# Reading a Nanobody Interface on a YlxR Domain-Containing Protein

The target is a YlxR domain-containing protein, which may be one domain of the full protein: MNTIKKTPQRTCVICRTVGSKRGLLRVVRTPEGHVQVDPSGRLSGRGAYLCREGRCLNMALKDNKIEHILKVKISPEDRESLKTAIGEYIKEQAVV

The binder is a nanobody, numbered sequentially along the chain shown, and it starts as: QVQLVESGGGLVQTGDSLRLSCAASGRTDGTQSLGWFRQAPGKERELVAAITILTGRPYYADFAKGRFTISRDNAKNMLYLRMSSLKPEDTAVYYCAAALRHHKKFLPENFDYWGQGTQVTVSS

In silico complex, binder last:
């Protein structure tokens, strides 16, 4: 007796590539209005998903796309936190 | 909204090993970094080690490299610090801390939640 379970699918808001929920990086607006990365995917709030590749991540930081999808203006503090987290994440992927 | 409780401190001798634990509860999913800090009498609180949640990458103060290991058990919401080759200079109160935002540096002012601390005393 076999049960096959599928990982939920999500779409990158930058390039529209479909991937597993775990294969994309979630950025969330919490009910309190804070915007942050959500590596576990468990935070409450409106989410946007990004490819874990540097191109989409960099475009998300430069583009108003995340603000439009999350329907929020990102505070200066949250913007700096996002830039730092994503920048460090991209650097980690470049290490071979 | 995050509560942190340290345990595992005590009196040990030079050369001994000790493992500190930090139990996190409350709204822990929003945490971006976790860390261990220490404060000896008359000194400023200083970083021992930290870990970022997104990458899982550990960071160590120079005095901790090669002797201390930070690790996290996400399923249990636990943060650990394994300390080996302890020296009298390691005598301090050790604090668990959590940061809600990602910062380039792990300064005490960048951490939002703190435990009450656990004493580690290393005798000669």
């Amino acid at each position: 007796m076999n049960t096959i379970k599928k990982t939920p699918q999500r779409t990158c808001v930058i390039c529209r590539t479909v991937g597993s929920k775990r294969g994309l990086l979630r950025v969330v607006r919490t009910p309190e209005g804070h915007v942050q990365v959500d590596p576990s995917g468990r935070l409450s709030g409106r989410g946007a998903y990004l490819c874990r590749e540097g191109r989409c991540l960099n475009m998300a930081l430069k583009d108003n796309k995340i603000e439009h999808i999350l329907k929020v203006k990102i505070s200066p503090e949250d913007r700096e936190s996002l830039k730092t987290a994503i920048g460090e994440y991209i650097k980690e992927q470049a290490v071979v | 909204q995050v509560q942190l409780v340290e345990s595992g401190g005590g009196l040990v001798q030079t050369g001994d090993s000790l493992r500190l634990s930090c139990a996190a509860s409350g709204r822990t999913d929003g945490t971006q970094s976790l860390g261990w800090f220490r404060q000896a009498p008359g000194k400023e609180r200083e970083l021992v080690a930290a870990i970022t949640i997104l990458t899982g990458r550990p960071y160590y103060a120079d005095f901790a490299k090669g002797r201390f290991t930070i690790s996290r058990d996400n399923a249990k919401n636990m943060l650990y610090l394994r300390m080996s080759s302890l020296k009298p200079e390691d005598t301090a109160v050790y604090y668990c801390a959590a940061a809600l935002r990602h910062h380039k540096k792990f300064l005490p002012e960048n951490f939002d939640y703190w435990g009450q601390g656990t004493q580690v005393t290393v005798s000669s």

Every structure and every effect on binding below is computed, a reasonable guess from a prediction model and not a laboratory measurement.

## CDR1 and the target's Gln36 to Leu43 stretch

Q: In the binder's first loop, Asp29 touches the target's Arg42 and Leu43 and forms a salt bridge with Arg42. Next to it, Gly30 offers only a backbone hydrogen bond to the target's Gln36. What follows from leucine in place of Asp29 and leucine in place of Gly30?

A: The pair is superior by the score and becomes the parent sequence. Leu29 still lies against Arg42 and Leu43, without the salt bridge, while Leu30 keeps the backbone bond and adds contact with Leu43. Binder Gln32 loses its side-chain hydrogen bond to the backbone of the target's Val37. The likely gain is greasy contact with Leu43, though the two replacements are not separated.

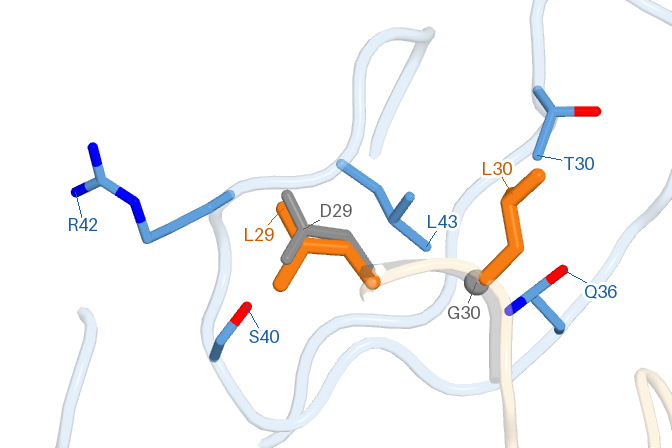
Leucine in place of Asp29 and of Gly30, old side chains gray and new ones orange, near the target's Thr30, Gln36, Ser40, Arg42 and Leu43 in blue. Each close-up shows one of several predicted models, with close polar atoms joined by dashes; the text follows the consensus of the predictions, so the two can differ.

Q: Now take isoleucine in place of Leu30, together with valine in place of Arg101. Leu30 has the contacts just described; Arg101, in the third loop, lies along the target's Glu77 and Ser81 and forms a salt bridge with Asp78. Does the complex tolerate both?

A: It is predicted to be strongly destabilized, and the parent sequence stays. The model no longer places the binder with any confidence, so there are no new contacts to read. Valine has no charge to offer Asp78, which is a plausible cause, but the step cannot clear Ile30.

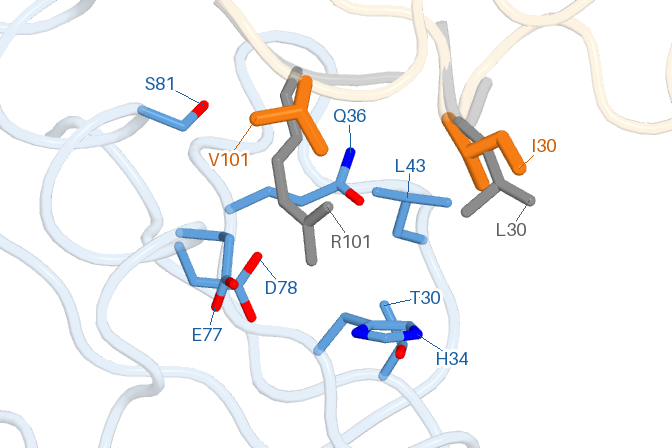
Isoleucine in place of Leu30 and valine in place of Arg101, laid onto the earlier design's pose, with the target's Thr30, His34, Gln36, Leu43, Glu77, Asp78 and Ser81.

## CDR2 and the pocket around Tyr89

Q: Binder Arg27 forms a salt bridge with the target's Glu32, and binder Leu54, in the second loop, sits against the target's Pro39, Ala85 and Tyr89. What do glutamine in place of Arg27 and isoleucine in place of Leu54 do?

A: Practically nothing: the variant is an equally good predicted binder, and the parent sequence is kept. Gln27 only grazes Glu32. Ile54 touches Leu25, Val37, Ala85 and Tyr89, and binder Thr52 and Thr55 both gain hydrogen bonds to Glu88. Isoleucine is as greasy as leucine and about the same size, which probably explains why the pocket accepts it.

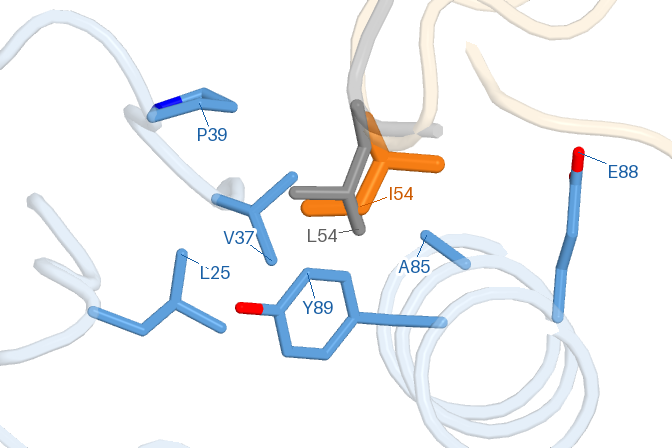
Isoleucine in place of Leu54, with the target's Leu25, Val37, Pro39, Ala85, Glu88 and Tyr89.

Q: What if the side chain in that pocket is larger and aromatic? This step puts tyrosine in place of Leu54, which touches Pro39, Ala85 and Tyr89, and histidine in place of Arg101, with its salt bridge to the target's Asp78.

A: The modelled interface deteriorates badly, so the parent sequence remains. No dependable placement of the binder emerges. Tyrosine may be too bulky for the space leucine fills, and histidine is a weaker source of positive charge than arginine; either could be at fault.

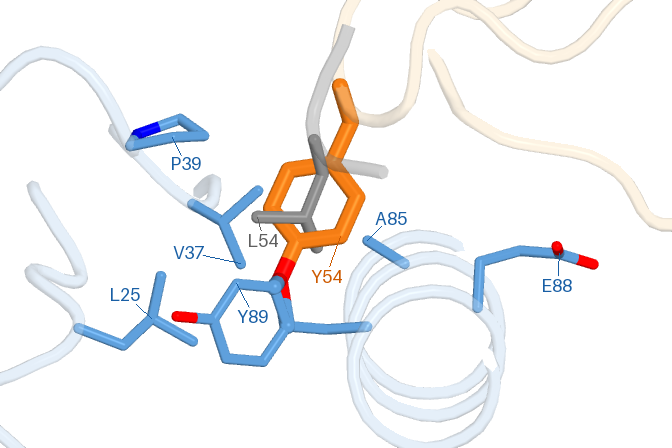
Tyrosine in place of Leu54, with the target's Leu25, Val37, Pro39, Ala85, Glu88 and Tyr89.

Q: Isoleucine in place of Leu54 returns, this time beside leucine in place of Arg27, the partner of the target's Glu32. Leu54 again starts against Pro39, Ala85 and Tyr89. Does a greasy residue at 27 serve as well as glutamine did?

A: It does not. The variant is far less likely to bind, by the model, and the parent sequence stands. The predicted pose is too uncertain to interpret. Because Ile54 is common to both steps, the contrast falls on position 27: beside Ile54, leucine fares far worse than glutamine, perhaps because it offers nothing polar near Glu32.

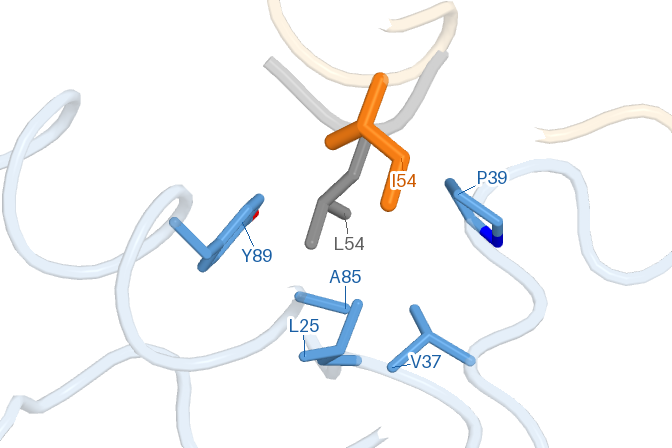
Isoleucine in place of Leu54, with the target's Leu25, Val37, Pro39, Ala85 and Tyr89.

Q: In the current model binder Arg57 just brushes the target's Glu92, and binder Leu100 has no steady contact with the target. What is the effect of serine in place of Arg57 and histidine in place of Leu100?

A: The pair is a poorer predicted binder, and it is not carried forward. Ser57 actually forms a hydrogen bond to Glu92, His100 still touches nothing steadily, and binder Leu54 gains contact with the target's Leu25. The contacts alone do not account for the loss. Serine's lack of positive charge beside acidic Glu92 may contribute.

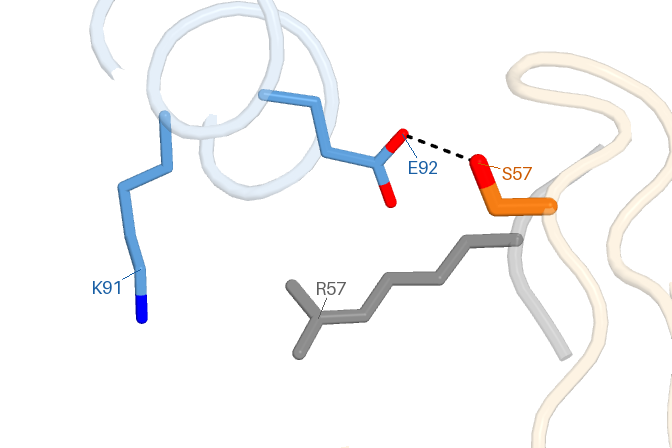
Serine in place of Arg57, with the target's Lys91 and Glu92.

## CDR3 and the acidic helix

Q: Two mild exchanges come next: isoleucine in place of Leu100, which has no steady target contact, and arginine in place of Lys104, which lightly meets the target's Glu80 and Thr84. Do they matter?

A: By the score the variant is level with the parent sequence, which therefore stays. Ile100 grazes the target's Gln36, Arg104 meets Glu80 and Thr84 as lightly as lysine did, and binder Gln32 regains its bond to the backbone of Val37. Each replacement preserves the character of the old residue, greasy or positive, so a flat result is unsurprising.

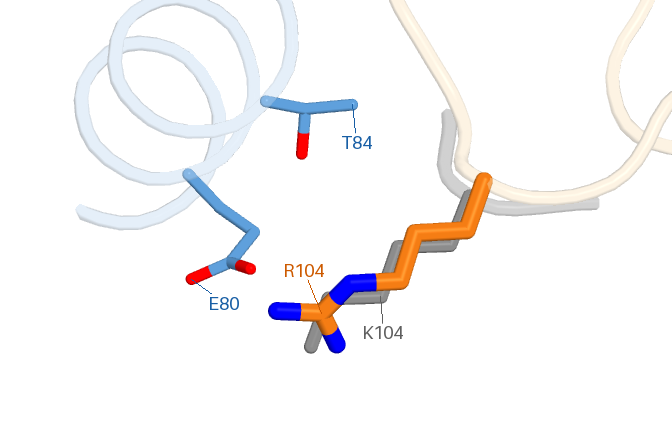
Arginine in place of Lys104, with the target's Glu80 and Thr84.

Q: Tyrosine in place of Leu54 is tried again, now with lysine in place of Arg57. Leu54 fills the space by Pro39, Ala85 and Tyr89; Arg57 has only a slight touch on Glu92. Does the new partner rescue the tyrosine?

A: No. The complex is predicted to be heavily destabilized, with no reliable pose, and the parent sequence is unchanged. Lysine keeps the positive charge at 57, so suspicion leans toward the bulk of Tyr54, present in both failed combinations. Neither step tests it alone.

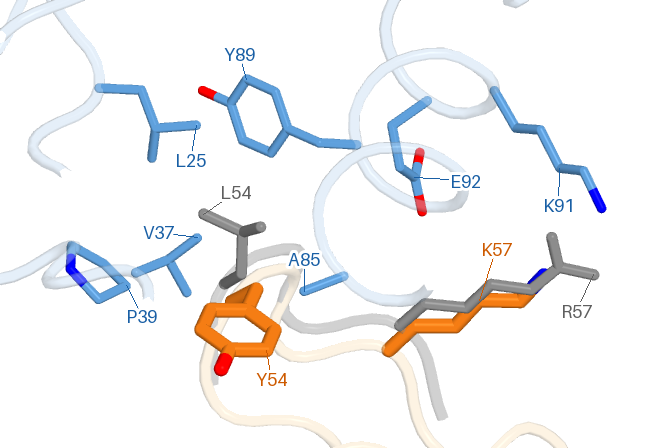
Tyrosine in place of Leu54 and lysine in place of Arg57, with the target's Leu25, Val37, Pro39, Ala85, Tyr89, Lys91 and Glu92.

Q: What happens when positive charge turns negative? Glutamate goes in place of Arg57, near the target's Glu92, and glutamate in place of Arg101, which contacts Glu77 and Ser81 and forms the salt bridge with Asp78.

A: The result is vastly inferior by the score, and the parent sequence holds. The model loses its grip on where the binder sits. Like charges repel, and both new glutamates would face acidic target residues, so repulsion is the natural inference, without saying which site costs more.

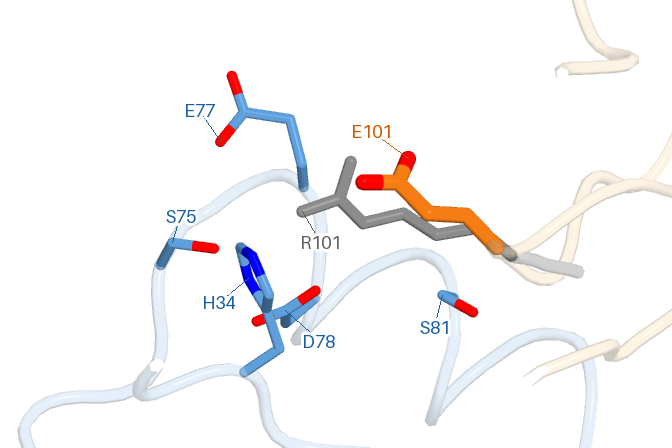
Glutamate in place of Arg101, laid onto the earlier design's pose, with the target's His34, Ser75, Glu77, Asp78 and Ser81.

## Around the edges, and position 102

Q: Back in the first loop, lysine goes in place of Arg27, the salt-bridge partner of Glu32, and threonine in place of Leu30, which touches the target's Leu43 and makes a backbone bond to Gln36. Is anything lost?

A: Nothing that the score registers; the two are about equally likely to bind, by the model, and the parent sequence stays. Lys27 retains the salt bridge. Thr30 retains the backbone bond but gives up Leu43. Matching charge probably covers position 27, and the contact between Leu30 and Leu43 seems dispensable here.

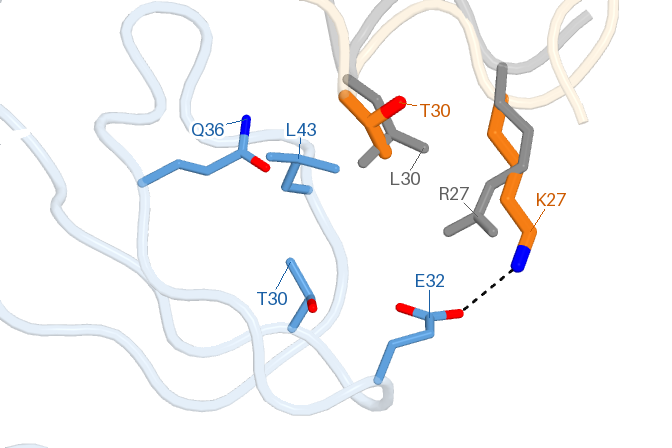
Threonine in place of Leu30 and lysine in place of Arg27, with the target's Thr30, Glu32, Gln36 and Leu43.

Q: Binder His102 makes a backbone hydrogen bond to the target's Ser81 and touches Ser81, Thr84 and Ala85; binder Ala99 has no steady target contact. What do asparagine in place of His102 and serine in place of Ala99 bring?

A: A much better predicted binder, which becomes the new parent sequence. Yet Asn102 shows the same contacts as His102, and Ser99 touches nothing steadily. The gains are elsewhere: Gln32 bonds to the backbone of Val37, and Thr52 touches and hydrogen-bonds Glu88. The contacts do not reveal which replacement brings this about.

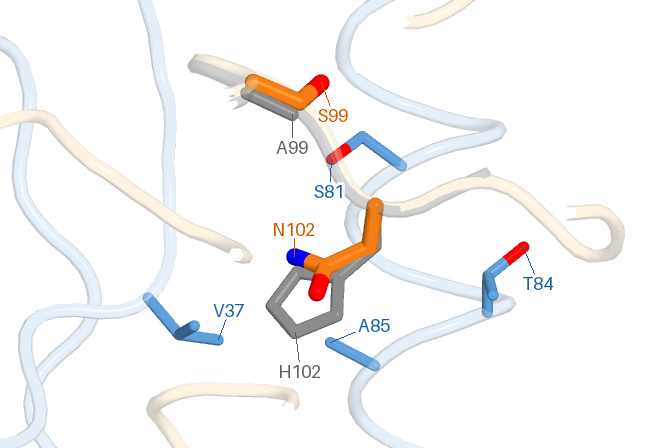
Asparagine in place of His102 and serine in place of Ala99, with the target's Val37, Ser81, Thr84 and Ala85.

Q: Can residues that never meet the target change the outcome? Glutamine goes in place of Ser33 and threonine in place of Pro58, neither of which has a steady target contact.

A: The modelled interface improves, and this pair joins the parent sequence. Neither new residue reaches the target. Instead, binder Arg57 now rests on Glu88 and Lys104 on Thr84. An indirect effect on the loops is possible, but the contacts cannot divide the credit.

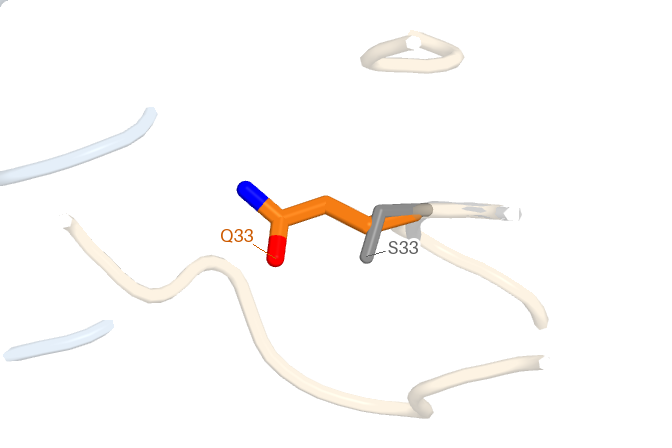
Glutamine in place of Ser33, where no target residue is close enough to be drawn.

Q: Binder Thr55 hydrogen-bonds the target's Glu88 and touches Glu88, Tyr89 and Glu92, while binder His103 skims Thr84. What follows from serine in place of Thr55 and aspartate in place of His103?

A: The variant is much less likely to bind, by the model, and is set aside. Its pose cannot be trusted. Serine is smaller than threonine but similarly polar, whereas aspartate adds negative charge beside an acidic helix, so aspartate is the likelier culprit, though unproven.

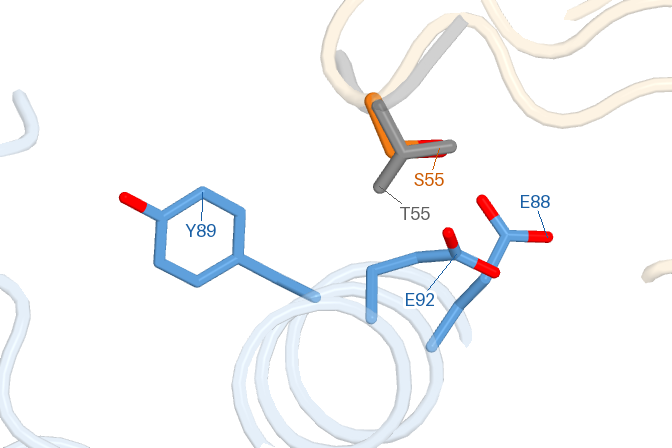
Serine in place of Thr55, laid onto the earlier design's pose, with the target's Glu88, Tyr89 and Glu92.

Q: This step has lysine in place of Arg101, which holds Asp78 and touches Glu77 and Ser81, and aspartate in place of Asn102, which has the backbone bond to Ser81 and contacts with Ser81, Thr84 and Ala85. Is keeping the charge at 101 enough?

A: Evidently not: the pair is predicted to destabilize the complex severely, and the parent sequence remains. No firm pose survives. Lysine is still positive, so the negative charge of Asp102 near the acidic helix is the more probable problem.

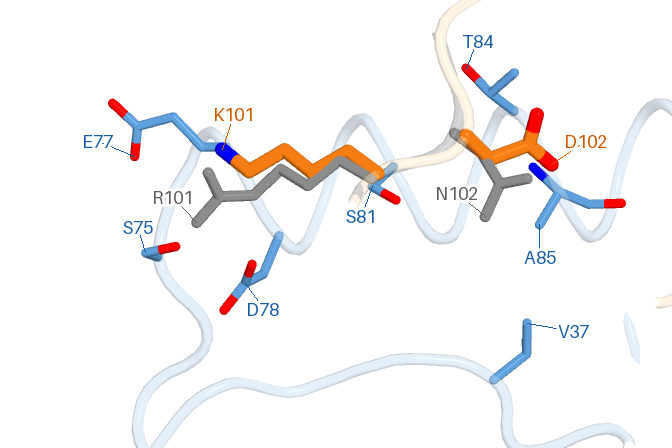
Aspartate in place of Asn102 and lysine in place of Arg101, laid onto the earlier design's pose, with the target's Val37, Ser75, Glu77, Asp78, Ser81, Thr84 and Ala85.

Q: Threonine in place of Leu30 reappears, with serine in place of Lys104. Leu30 touches the target's Leu43 and has its backbone bond to Gln36; Lys104 rests on Thr84. Does trimming both contacts hurt?

A: The score hardly moves, and the parent sequence is retained. Thr30 again keeps the backbone bond and leaves Leu43, and Ser104 merely grazes Thr84. Both positions seem to lie where the interface is forgiving, since a smaller polar side chain suffices at each.

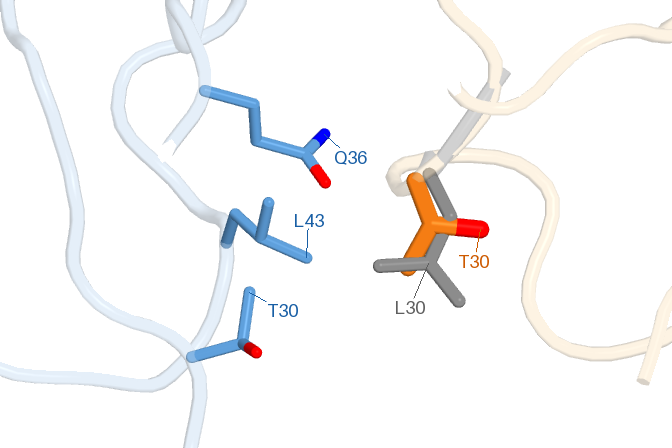
Threonine in place of Leu30, with the target's Thr30, Gln36 and Leu43.

## Charge and size across the loops

Q: Lysine in place of Arg101 returns, now with tyrosine in place of Asn102. The old pair has the salt bridge to Asp78 and contacts with Glu77 and Ser81 from Arg101, and the backbone bond to Ser81 and contacts with Ser81, Thr84 and Ala85 from Asn102. Does a larger side chain at 102 help?

A: The variant is inferior by the score, though not drastically, and the parent sequence stays. Lys101 reproduces every contact of Arg101. Tyr102 keeps those of Asn102 and adds contact and a hydrogen bond with Glu88, while Gln32 loses its bond to Val37's backbone. More contacts at 102 do not mean a better score. With Lys101 in both steps, tyrosine is less harmful than aspartate, perhaps because it is uncharged.

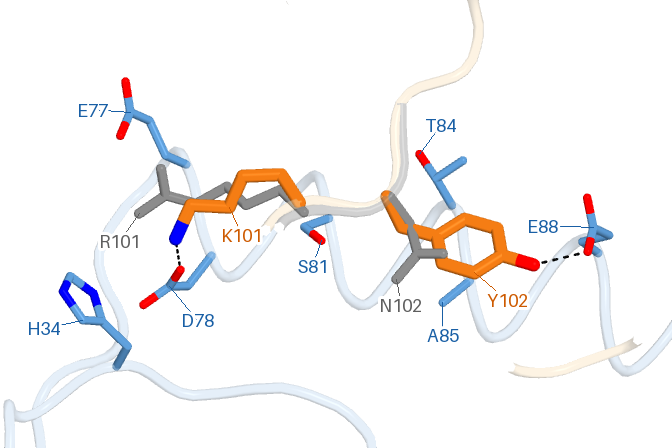
Tyrosine in place of Asn102 and lysine in place of Arg101, with the target's His34, Glu77, Asp78, Ser81, Thr84, Ala85 and Glu88.

Q: Arg57 now touches Glu88 and Glu92 and forms a salt bridge with Glu92; Asn102 is bonded to Ser81 through its backbone and touches Ser81, Thr84 and Ala85. What do proline in place of Arg57 and aspartate in place of Asn102 do?

A: The modelled interface deteriorates greatly, leaving the parent sequence in place and no convincing pose to examine. Proline removes a positive charge and aspartate adds a negative one, both unfavorable beside glutamates. The shares of blame stay unknown.

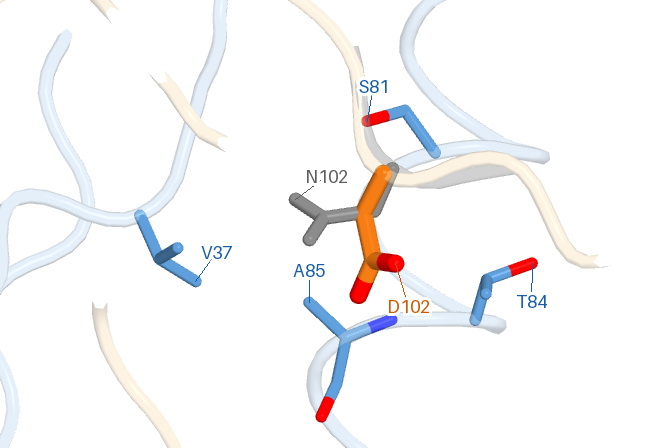
Aspartate in place of Asn102, laid onto the earlier design's pose, with the target's Val37, Ser81, Thr84 and Ala85.

Q: Lastly, histidine goes in place of Arg27, the partner of Glu32, and isoleucine in place of Gln32, which touches the target's Gln36 and hydrogen-bonds the backbone of Val37. Can the first loop do without them?

A: This is a far poorer predicted binder, and the parent sequence is kept. The pose is unreliable. Isoleucine's side chain cannot hydrogen-bond, but that bond also vanished in the very first step, which improved the score, so its loss alone is a weak explanation.

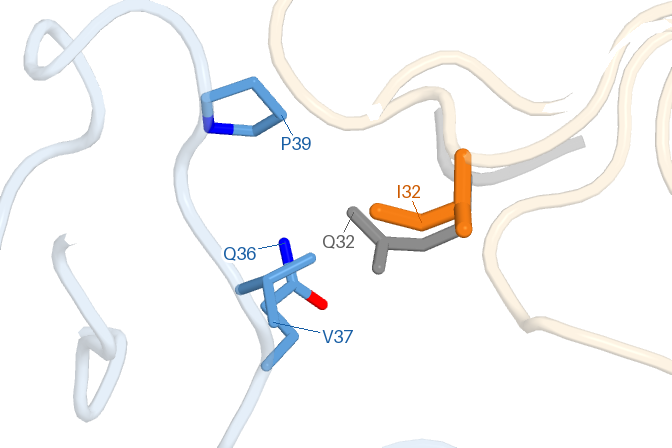
Isoleucine in place of Gln32, with the target's Gln36, Val37 and Pro39.

## The best design as a whole

The best design is the parent sequence as it now stands, predicted to be far better than the start. It carries Leu29, Leu30, Gln33, Thr58, Ser99 and Asn102: QVQLVESGGGLVQTGDSLRLSCAASGRTLLTQQLGWFRQAPGKERELVAAITILTGRTYYADFAKGRFTISRDNAKNMLYLRMSSLKPEDTAVYYCAASLRNHKKFLPENFDYWGQGTQVTVSS

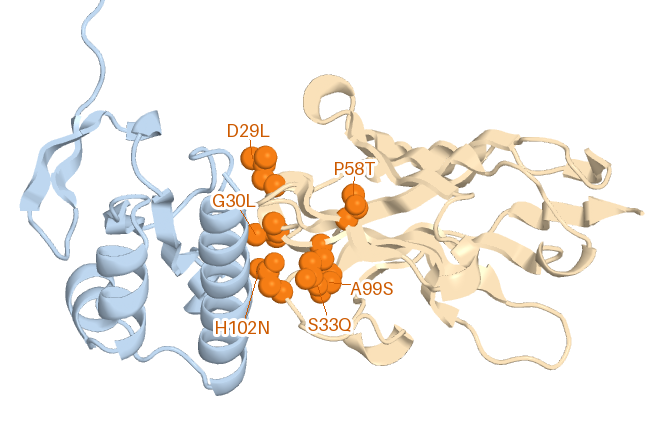
The whole final complex, with the target in pale blue, the binder in pale orange, and the side chains that differ from the start as orange spheres.

## What this target wants from a binder

The predictions favor positive charge facing the target's acidic helix. Arg101 meets Asp78 and Arg57 meets Glu92; no replacement at either position improves the score, though each was tested with a partner. Lysine at 101 keeps the contacts. Negative charge is best avoided here: every step that adds it, at 57 with 101, at 102 or at 103, fails badly.

Position 54 calls for a greasy side chain of moderate size by Pro39, Ala85 and Tyr89. Leucine and isoleucine can both serve, while tyrosine fails in both of its combinations. At 27, arginine, lysine and glutamine are all compatible with a good score; leucine is a poor choice beside Ile54, and histidine is unresolved.

Leucines at 29 and 30 arrive together with a gain, but threonine at 30 does about as well. Position 104 accepts lysine, arginine or serine. Gln32 and Thr55 are best left alone, as the only replacements tried there fail in company. At 102, asparagine is the favored choice, over tyrosine and especially aspartate, though its own share of the large gain with Ser99 is unknown. Finally, Gln33 and Thr58 are a reminder that residues without target contact can still matter to the prediction.